Binder substitutions against a MalT-like TPR protein

The target is a MalT-like TPR region domain-containing protein from Actinomycetes.

Target sequence: MMEEAIREFEGLAEQDDWSVAQQKLALAHRGSGNLDAALRLIDVARSTGITDAPMQRVRLDTAYGHILLSDRATLDDGLRVLDDAAKRAAQYGLTHQLRSITDIRRTADGPASPPPR

Starting minibinder: SSIPEQIQSIVDAVLSSDPKASDGGYIMLADFLSKHPETLELTIDFFKDYAKKHPKKRRSALGMVVVLDTDM

A model of the two together, with the target as the first chain:
Amino acid sequence: MMEEAIREFEGLAEQDDWSVAQQKLALAHRGSGNLDAALRLIDVARSTGITDAPMQRVRLDTAYGHILLSDRATLDDGLRVLDDAAKRAAQYGLTHQLRSITDIRRTADGPASPPPR
Amino acid sequence: SSIPEQIQSIVDAVLSSDPKASDGGYIMLADFLSKHPETLELTIDFFKDYAKKHPKKRRSALGMVVVLDTDM
């Protein structure tokens, strides 16, 4: 009855909001150093469904690559994921996302030696 | 602050219309759940309650419910 209608609404509206929330929480875990939690959350977001929004798909792949860059063991995988995300962003004309990917890559390349401070 | 007060503050921040408050809220949420994994169900309940009280934020609040429920 009312719960069925709410659940049906949640199923229809939920996927875009769910995907954005998963991306943001995963990046928050990365910033807190919780890399295992970040990877679990972003992996679920990437595997549970195909979003119809090209920008959100590029954002998810960008977040995944960003998380992978946080560990030298997965650095090369992270760069490959970011390169693929950049190609998709270019294909869809997502200029802001291309700049974001470039900035993420530059940060990963920049401080190879320990920065002072 | 008590656990419920901390959760309410985090939920308010996550769902704020101010992007900086919202970004800070996600950071606080990740840190809080890392330190208090036993509060996951209570935290989900606070997002559900927020959805009832704030129609403009209902979709965002229920999105967090789904994210937190499927994470564990």
């Amino acid at each position: 009855m009312m719960e069925e209608a709410i659940r049906e609404f949640e199923g229809l509206a939920e996927q875009d909001d769910w995907s954005v929330a998963q991306q943001k929480l995963a990046l928050a875990h990365r910033g807190s150093g919780n890399l295992d939690a970040a990877l679990r959350l972003i992996d679920v977001a990437r595997s549970t469904g195909i979003t119809d929004a090209p920008m959100q798909r590029v954002r998810l792949d960008t977040a995944y690559g960003h998380i992978l860059l946080s560990d030298r063991a997965t650095l090369d995988d992270g760069l490959r994921v970011l390169d693929d995300a950049a190609k998709r962003a270019a294909q869809y004309g997502l200029t802001h996302q291309l700049r974001s990917i470039t900035d993420i890559r530059r940060t990963a390349d920049g401080p190879a030696s320990p920065p002072p401070r | 602050s008590s656990i419920p007060e901390q959760i309410q503050s985090i939920v308010d921040a996550v769902l704020s219309s101010d992007p900086k408050a919202s970004d800070g809220g996600y950071i606080m949420l990740a840190d809080f759940l890392s330190k208090h994994p036993e509060t996951l169900e209570l935290t989900i309940d606070f997002f559900k309650d927020y959805a009832k009280k704030h129609p403009k934020k209902r979709r965002s609040a229920l999105g967090m419910v789904v994210v937190l429920d499927t994470d564990m």

All structures and binding effects here are computed predictions, not measurements.

1. What does T70I do in the binder's fourth helix, where threonine only grazes target W18? It is predicted to be neutral, so the starting design remains the parent, the running best on which each step builds. Isoleucine reaches target V44, but the binder shifts and its R59 leaves target F9, perhaps cancelling the gain.

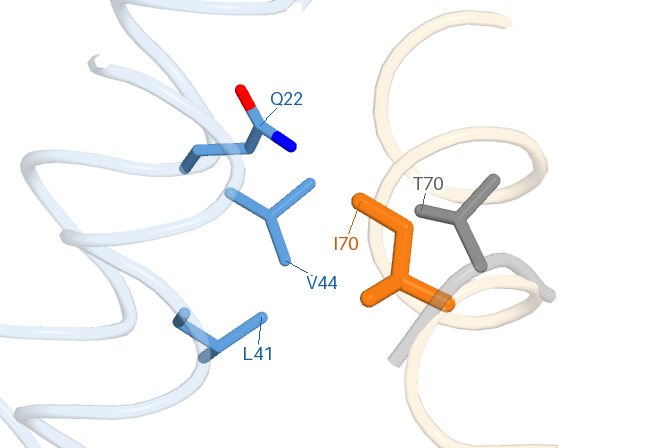
T70I near target Q22, L41 and V44, with the old binder overlaid on the new pose (old side chain gray, new orange, target residues blue). Throughout, dashed lines are the polar contacts of just the one model drawn; a bond that most other predictions lack is treated as absent in the text.

2. Binder L62, in helix 4, has no consistent target partner, so what comes of L62R? Predicted binding is about the same, and the parent stays. Arginine only brushes target E14, apparently gaining little from the opposite charge, and binder R59 loses target F9.

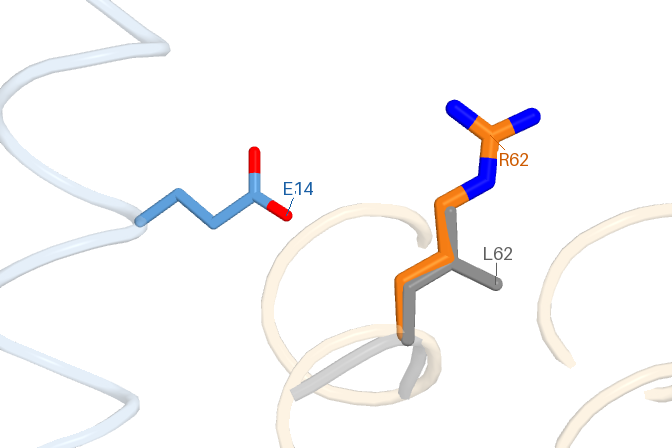
L62R beside target E14.

3. How does S34N+R59L+M72R fare? In the parent, S34 in helix 2 grazes target N34, R59 in helix 4 lies against target F9 and forms a salt bridge with target D17, and the terminal M72 has no stable contact. The predicted effect is positive, and all three substitutions carry forward. L59 trades the old partners for target L12, while the other two positions engage no more than before. No single substitution can be credited.

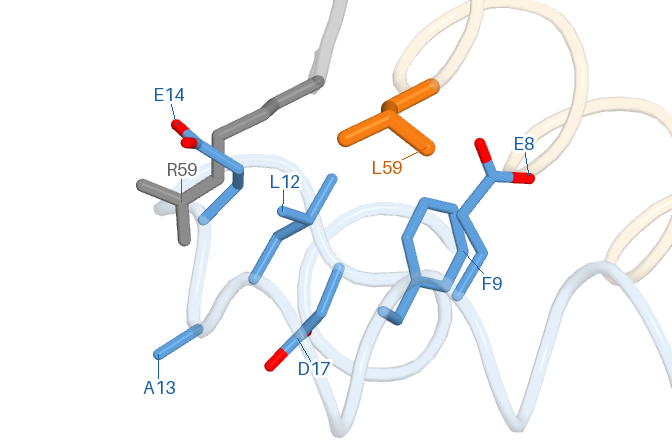
R59L among target E8, F9, L12, A13, E14 and D17.

4. Does I27V matter in helix 2, where isoleucine lightly touches target A28 and S32? Binding is expected to be essentially unchanged, and the parent is kept. Valine retains only the faint A28 contact, suggesting that the missing carbon contributes little.

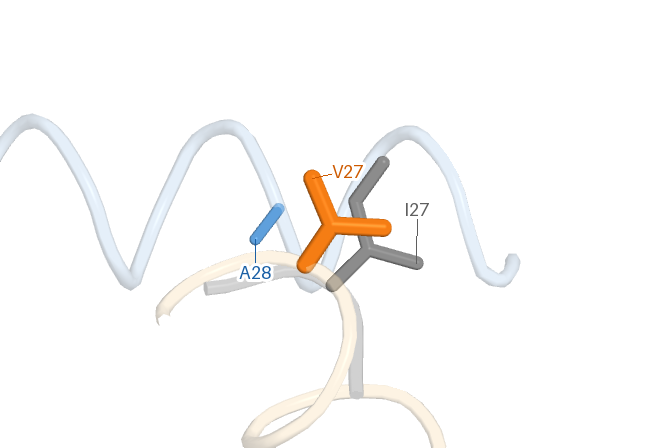
I27V beside target A28.

5. What about A30T+G63W+M64Y? Binder A30 in helix 2 nestles against target A28 and H29, while in helix 4, G63 skims target F9 and W18 and M64 skims target A21. The variant is a far poorer predicted binder and is dropped. It has no reliable modelled placement. All three residues grow, so crowding is plausible, but their effects cannot be separated.

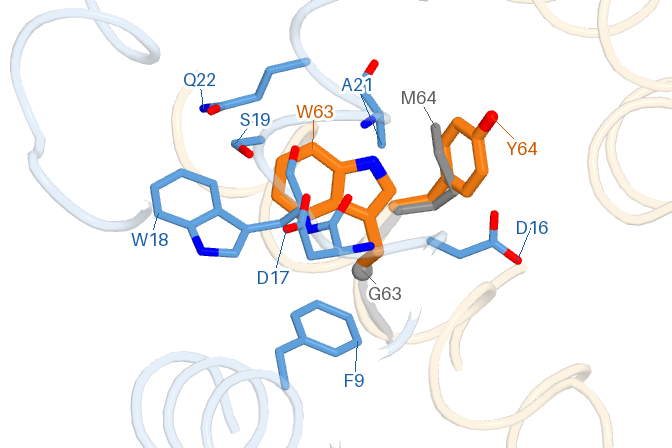
G63W+M64Y overlaid on the parent's pose, with target F9, D16, D17, W18, S19, A21 and Q22.

6. What happens with A30Y alone, at the alanine facing target A28 and H29? It is predicted to be strongly deleterious, so alanine stays. The complex is too uncertain to assign contacts, but an aromatic ring probably cannot fit a space that suits a methyl group.

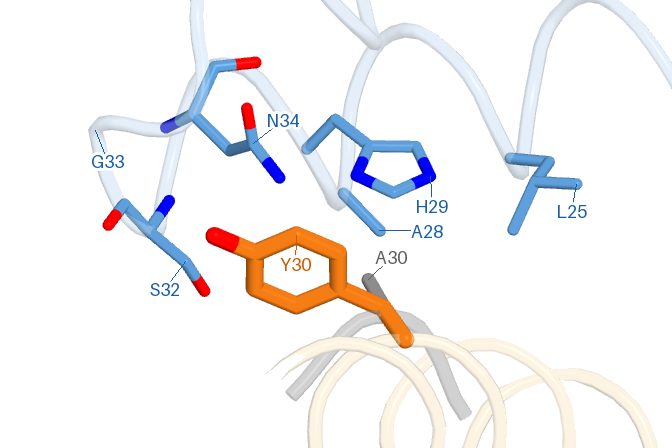
A30Y with target L25, A28, H29, S32, G33 and N34.

7. Binder M64 makes only slight contact with target A21, so what does M64D do? The predicted effect is strongly negative, and the parent stands. No dependable binding arrangement emerges. Aspartate may put a charge in nonpolar surroundings or destabilize helix 4, either of which could matter even where direct contact is slight.

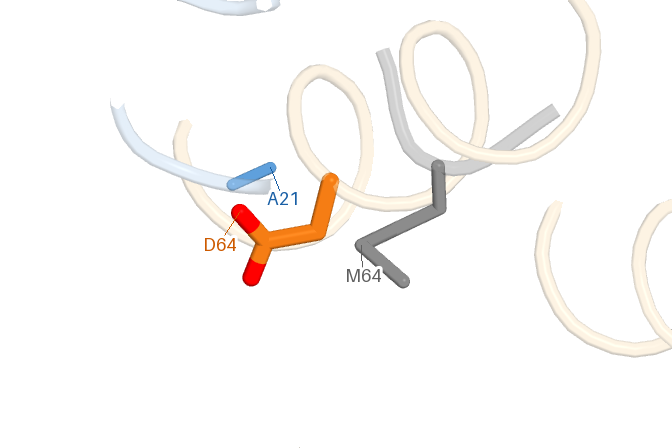
M64D beside target A21.

8. Does V66I change things in helix 4, where valine rests against target W18? The substitution is predicted to be neutral and is not kept. Isoleucine holds W18 and adds target M2, so extra nonpolar contact here seems to be worth little.

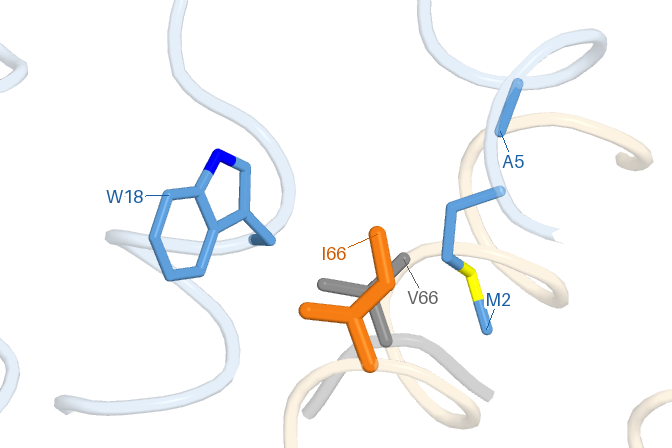
V66I with target M2, A5 and W18.

9. And V66R, at the same valine beside target W18? This variant is expected to be a stronger binder and becomes the parent. Arginine keeps the W18 contact, and binder M64 settles against target A21. A long, positively charged side chain can interact favorably with a tryptophan ring, which may explain its advantage over valine and isoleucine.

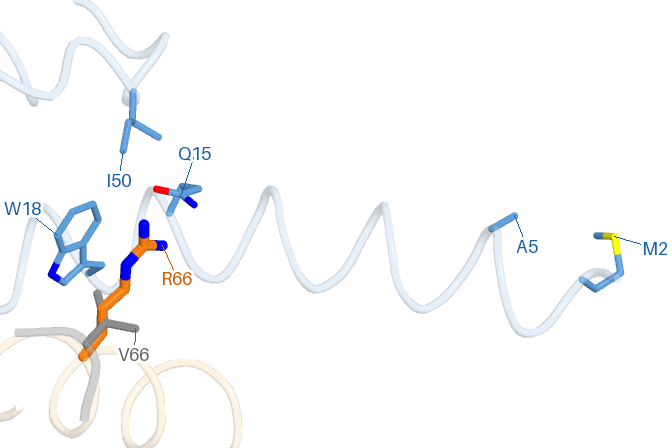
V66R with target M2, A5, Q15, W18 and I50.

10. What follows from D31S+S60T+R66E? Binder D31 in helix 2 hydrogen-bonds to target S32, while in helix 4, S60 grazes target D17 and R66 lies along target W18. A much weaker binder is expected, and the parent is retained. S31 loses the hydrogen bond, T60 still grazes D17, E66 still meets W18, and binder M64 loses its packing with target A21. The lost bond and the reversed charge are both plausible causes, but neither is isolated.

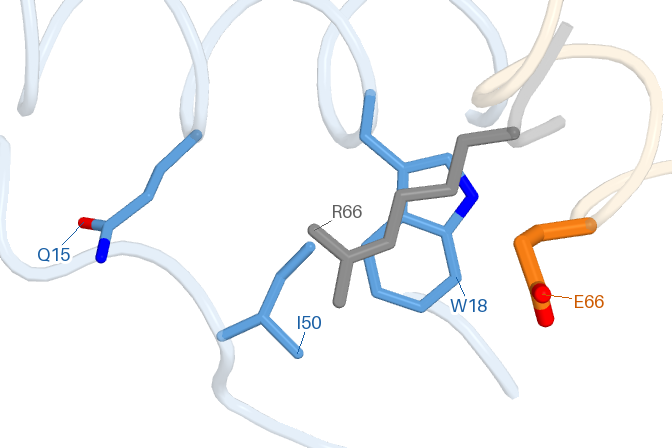
R66E with target Q15, W18 and I50.

11. What if L59R restores the original arginine, where leucine now just brushes target E10, A13 and D17? The predicted effect is negligible, so leucine stays. The salt bridge to target D17 returns and binder D71 pairs with target R40, while binder M64 loses its packing with target A21. Exposed salt bridges may add little because they compete with water. The result also cautions against crediting step 3 to R59L.

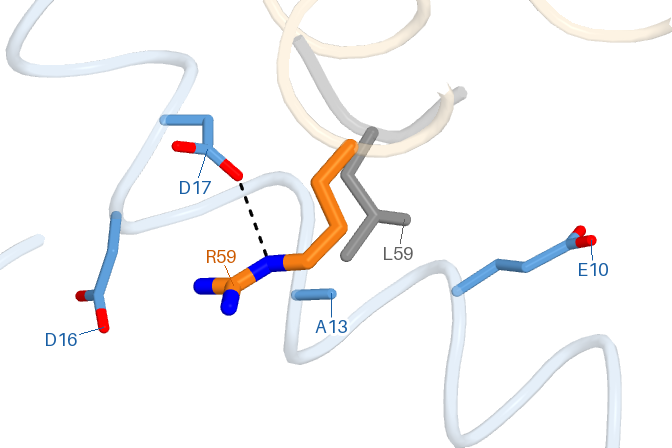
L59R with target E10, A13, D16 and D17.

12. How does helix 4 respond to R58S+L62K+V67D? In the parent, R58 forms a salt bridge with target E10, L62 now contacts target E14, and V67 sits among target W18, A21, Q22 and L41. The combination is predicted to be highly deleterious and is discarded. Its position on the target is uncertain. Burying aspartate in a largely nonpolar patch is a likely cost, though the other substitutions may contribute.

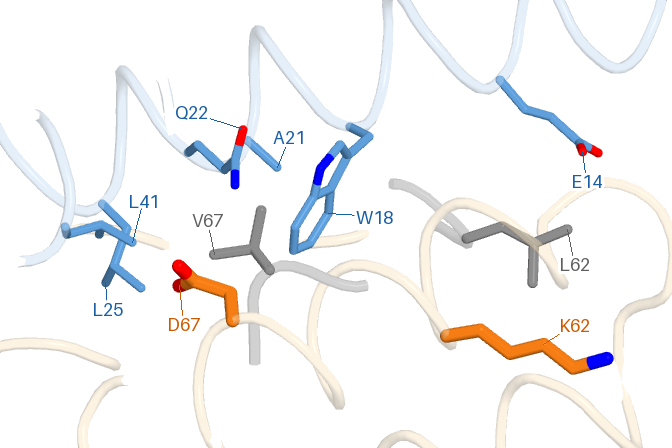
V67D+L62K with target E14, W18, A21, Q22, L25 and L41.

13. What is the effect of Y26I+F46K+R58S? Binder Y26 in helix 2 covers target A21, K24 and L25, F46 in helix 3 has no regular target contact, and R58 pairs with target E10. The result is a much poorer predicted binder, leaving the parent in place. With no trustworthy model of the complex, the cause is open: loss of the tyrosine's broad surface, loss of the salt bridge, or a binder fold disturbed by lysine.

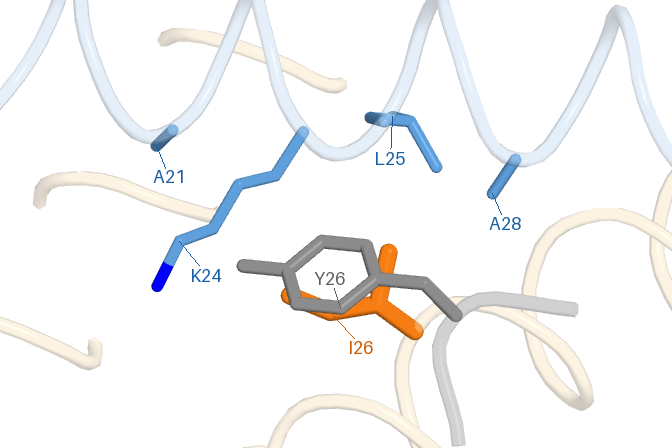
Y26I with target A21, K24, L25 and A28.

14. How does A30L compare with the alanine set against target A28 and H29? Its predicted effect is negative, and alanine is kept. Leucine touches both residues plus target L25, and binder D23 gains a salt bridge to target K24. However, binder L29 loses L25 and binder D31 loses its hydrogen bond to target S32. The extra bulk probably displaces its neighbors, consistent with the larger penalty for tyrosine.

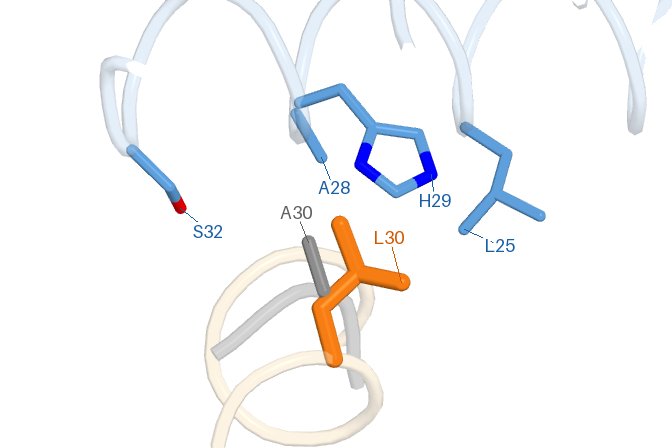
A30L with target L25, A28, H29 and S32.

15. What does V67I do at the valine surrounded by target W18, A21, Q22 and L41? Predicted binding hardly moves, and the parent stays. Isoleucine keeps the first three partners but not L41, and binder M64 loses its packing with target A21. The site seems to tolerate a slightly larger nonpolar group without rewarding it.

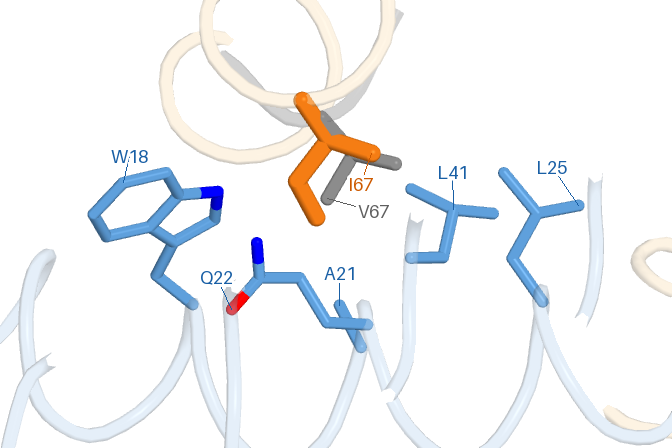
V67I with target W18, A21, Q22, L25 and L41.

16. Binder G63 only skims target E14, D17, W18 and A21, so what comes of G63I? It is predicted to be beneficial and carries forward. Isoleucine fits against E14, D17 and W18, and binder L59 gains target E14, although binder M64 loses its packing with target A21. The side chain probably fills a gap, and replacing glycine may also steady the helix. Tryptophan here, in step 5, may be too large, but it is not tested alone.

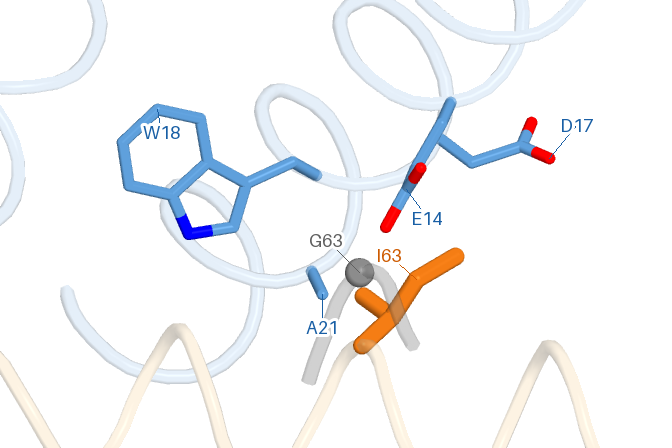
G63I with target E14, D17, W18 and A21.

17. What happens when D71L replaces the helix 4 aspartate that forms a salt bridge with target R40? The variant is a better predicted binder and becomes the parent. Leucine lies against target A37 and L41. Binder V67 gains target L25, and binder T70 gains a hydrogen bond to target Q22 and a backbone hydrogen bond with R40. Nonpolar packing and these neighboring contacts apparently outweigh the lost charge pair.

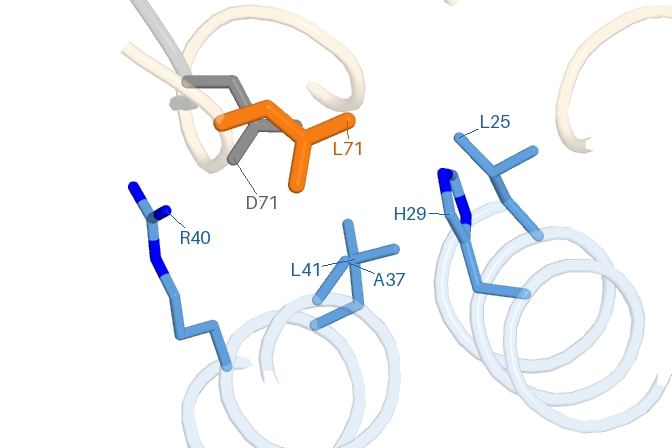
D71L with target L25, H29, A37, R40 and L41.

The best design overall carries S34N+R59L+G63I+V66R+D71L+M72R. It is expected to be a far stronger binder than the start, and its interface is modelled with confidence.

Final sequence: SSIPEQIQSIVDAVLSSDPKASDGGYIMLADFLNKHPETLELTIDFFKDYAKKHPKKRLSALIMVRVLDTLR

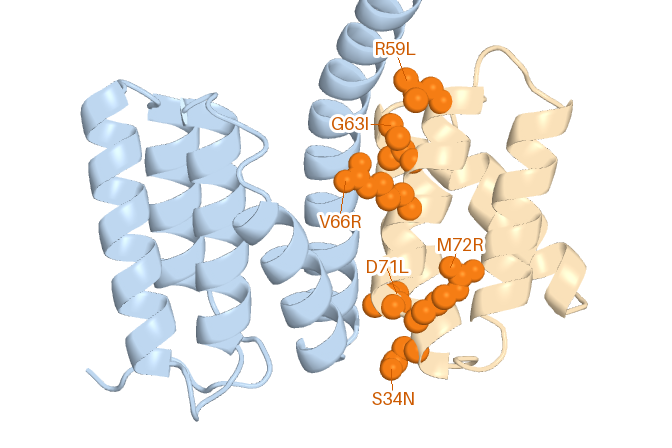
The final complex, with the target pale blue, the binder pale orange and side chains that differ from the start as orange spheres.

Against this target, the predictions favor an interface carried by binder helices 2 and 4. In helix 2, Y26 and L29 cover the surface around target L25, a small A30 fits against target A28 and H29, and D31 hydrogen-bonds to target S32. In helix 4, they favor isoleucine at 63 beside target W18, and arginine at 66, which meets W18 and, in the final model, hydrogen-bonds to target Q15. Binder position 67 suits valine or isoleucine, T70 supplies hydrogen bonds and packing, and leucine at 71 matches target A37 and L41. Position 59 accepts leucine or arginine.

The predictions disfavor bulky side chains at binder position 30 and aspartate at 64. Acidic residues at 66 or 67 and the loss of Y26, D31 or R58 also look risky, though that evidence comes only from combined substitutions.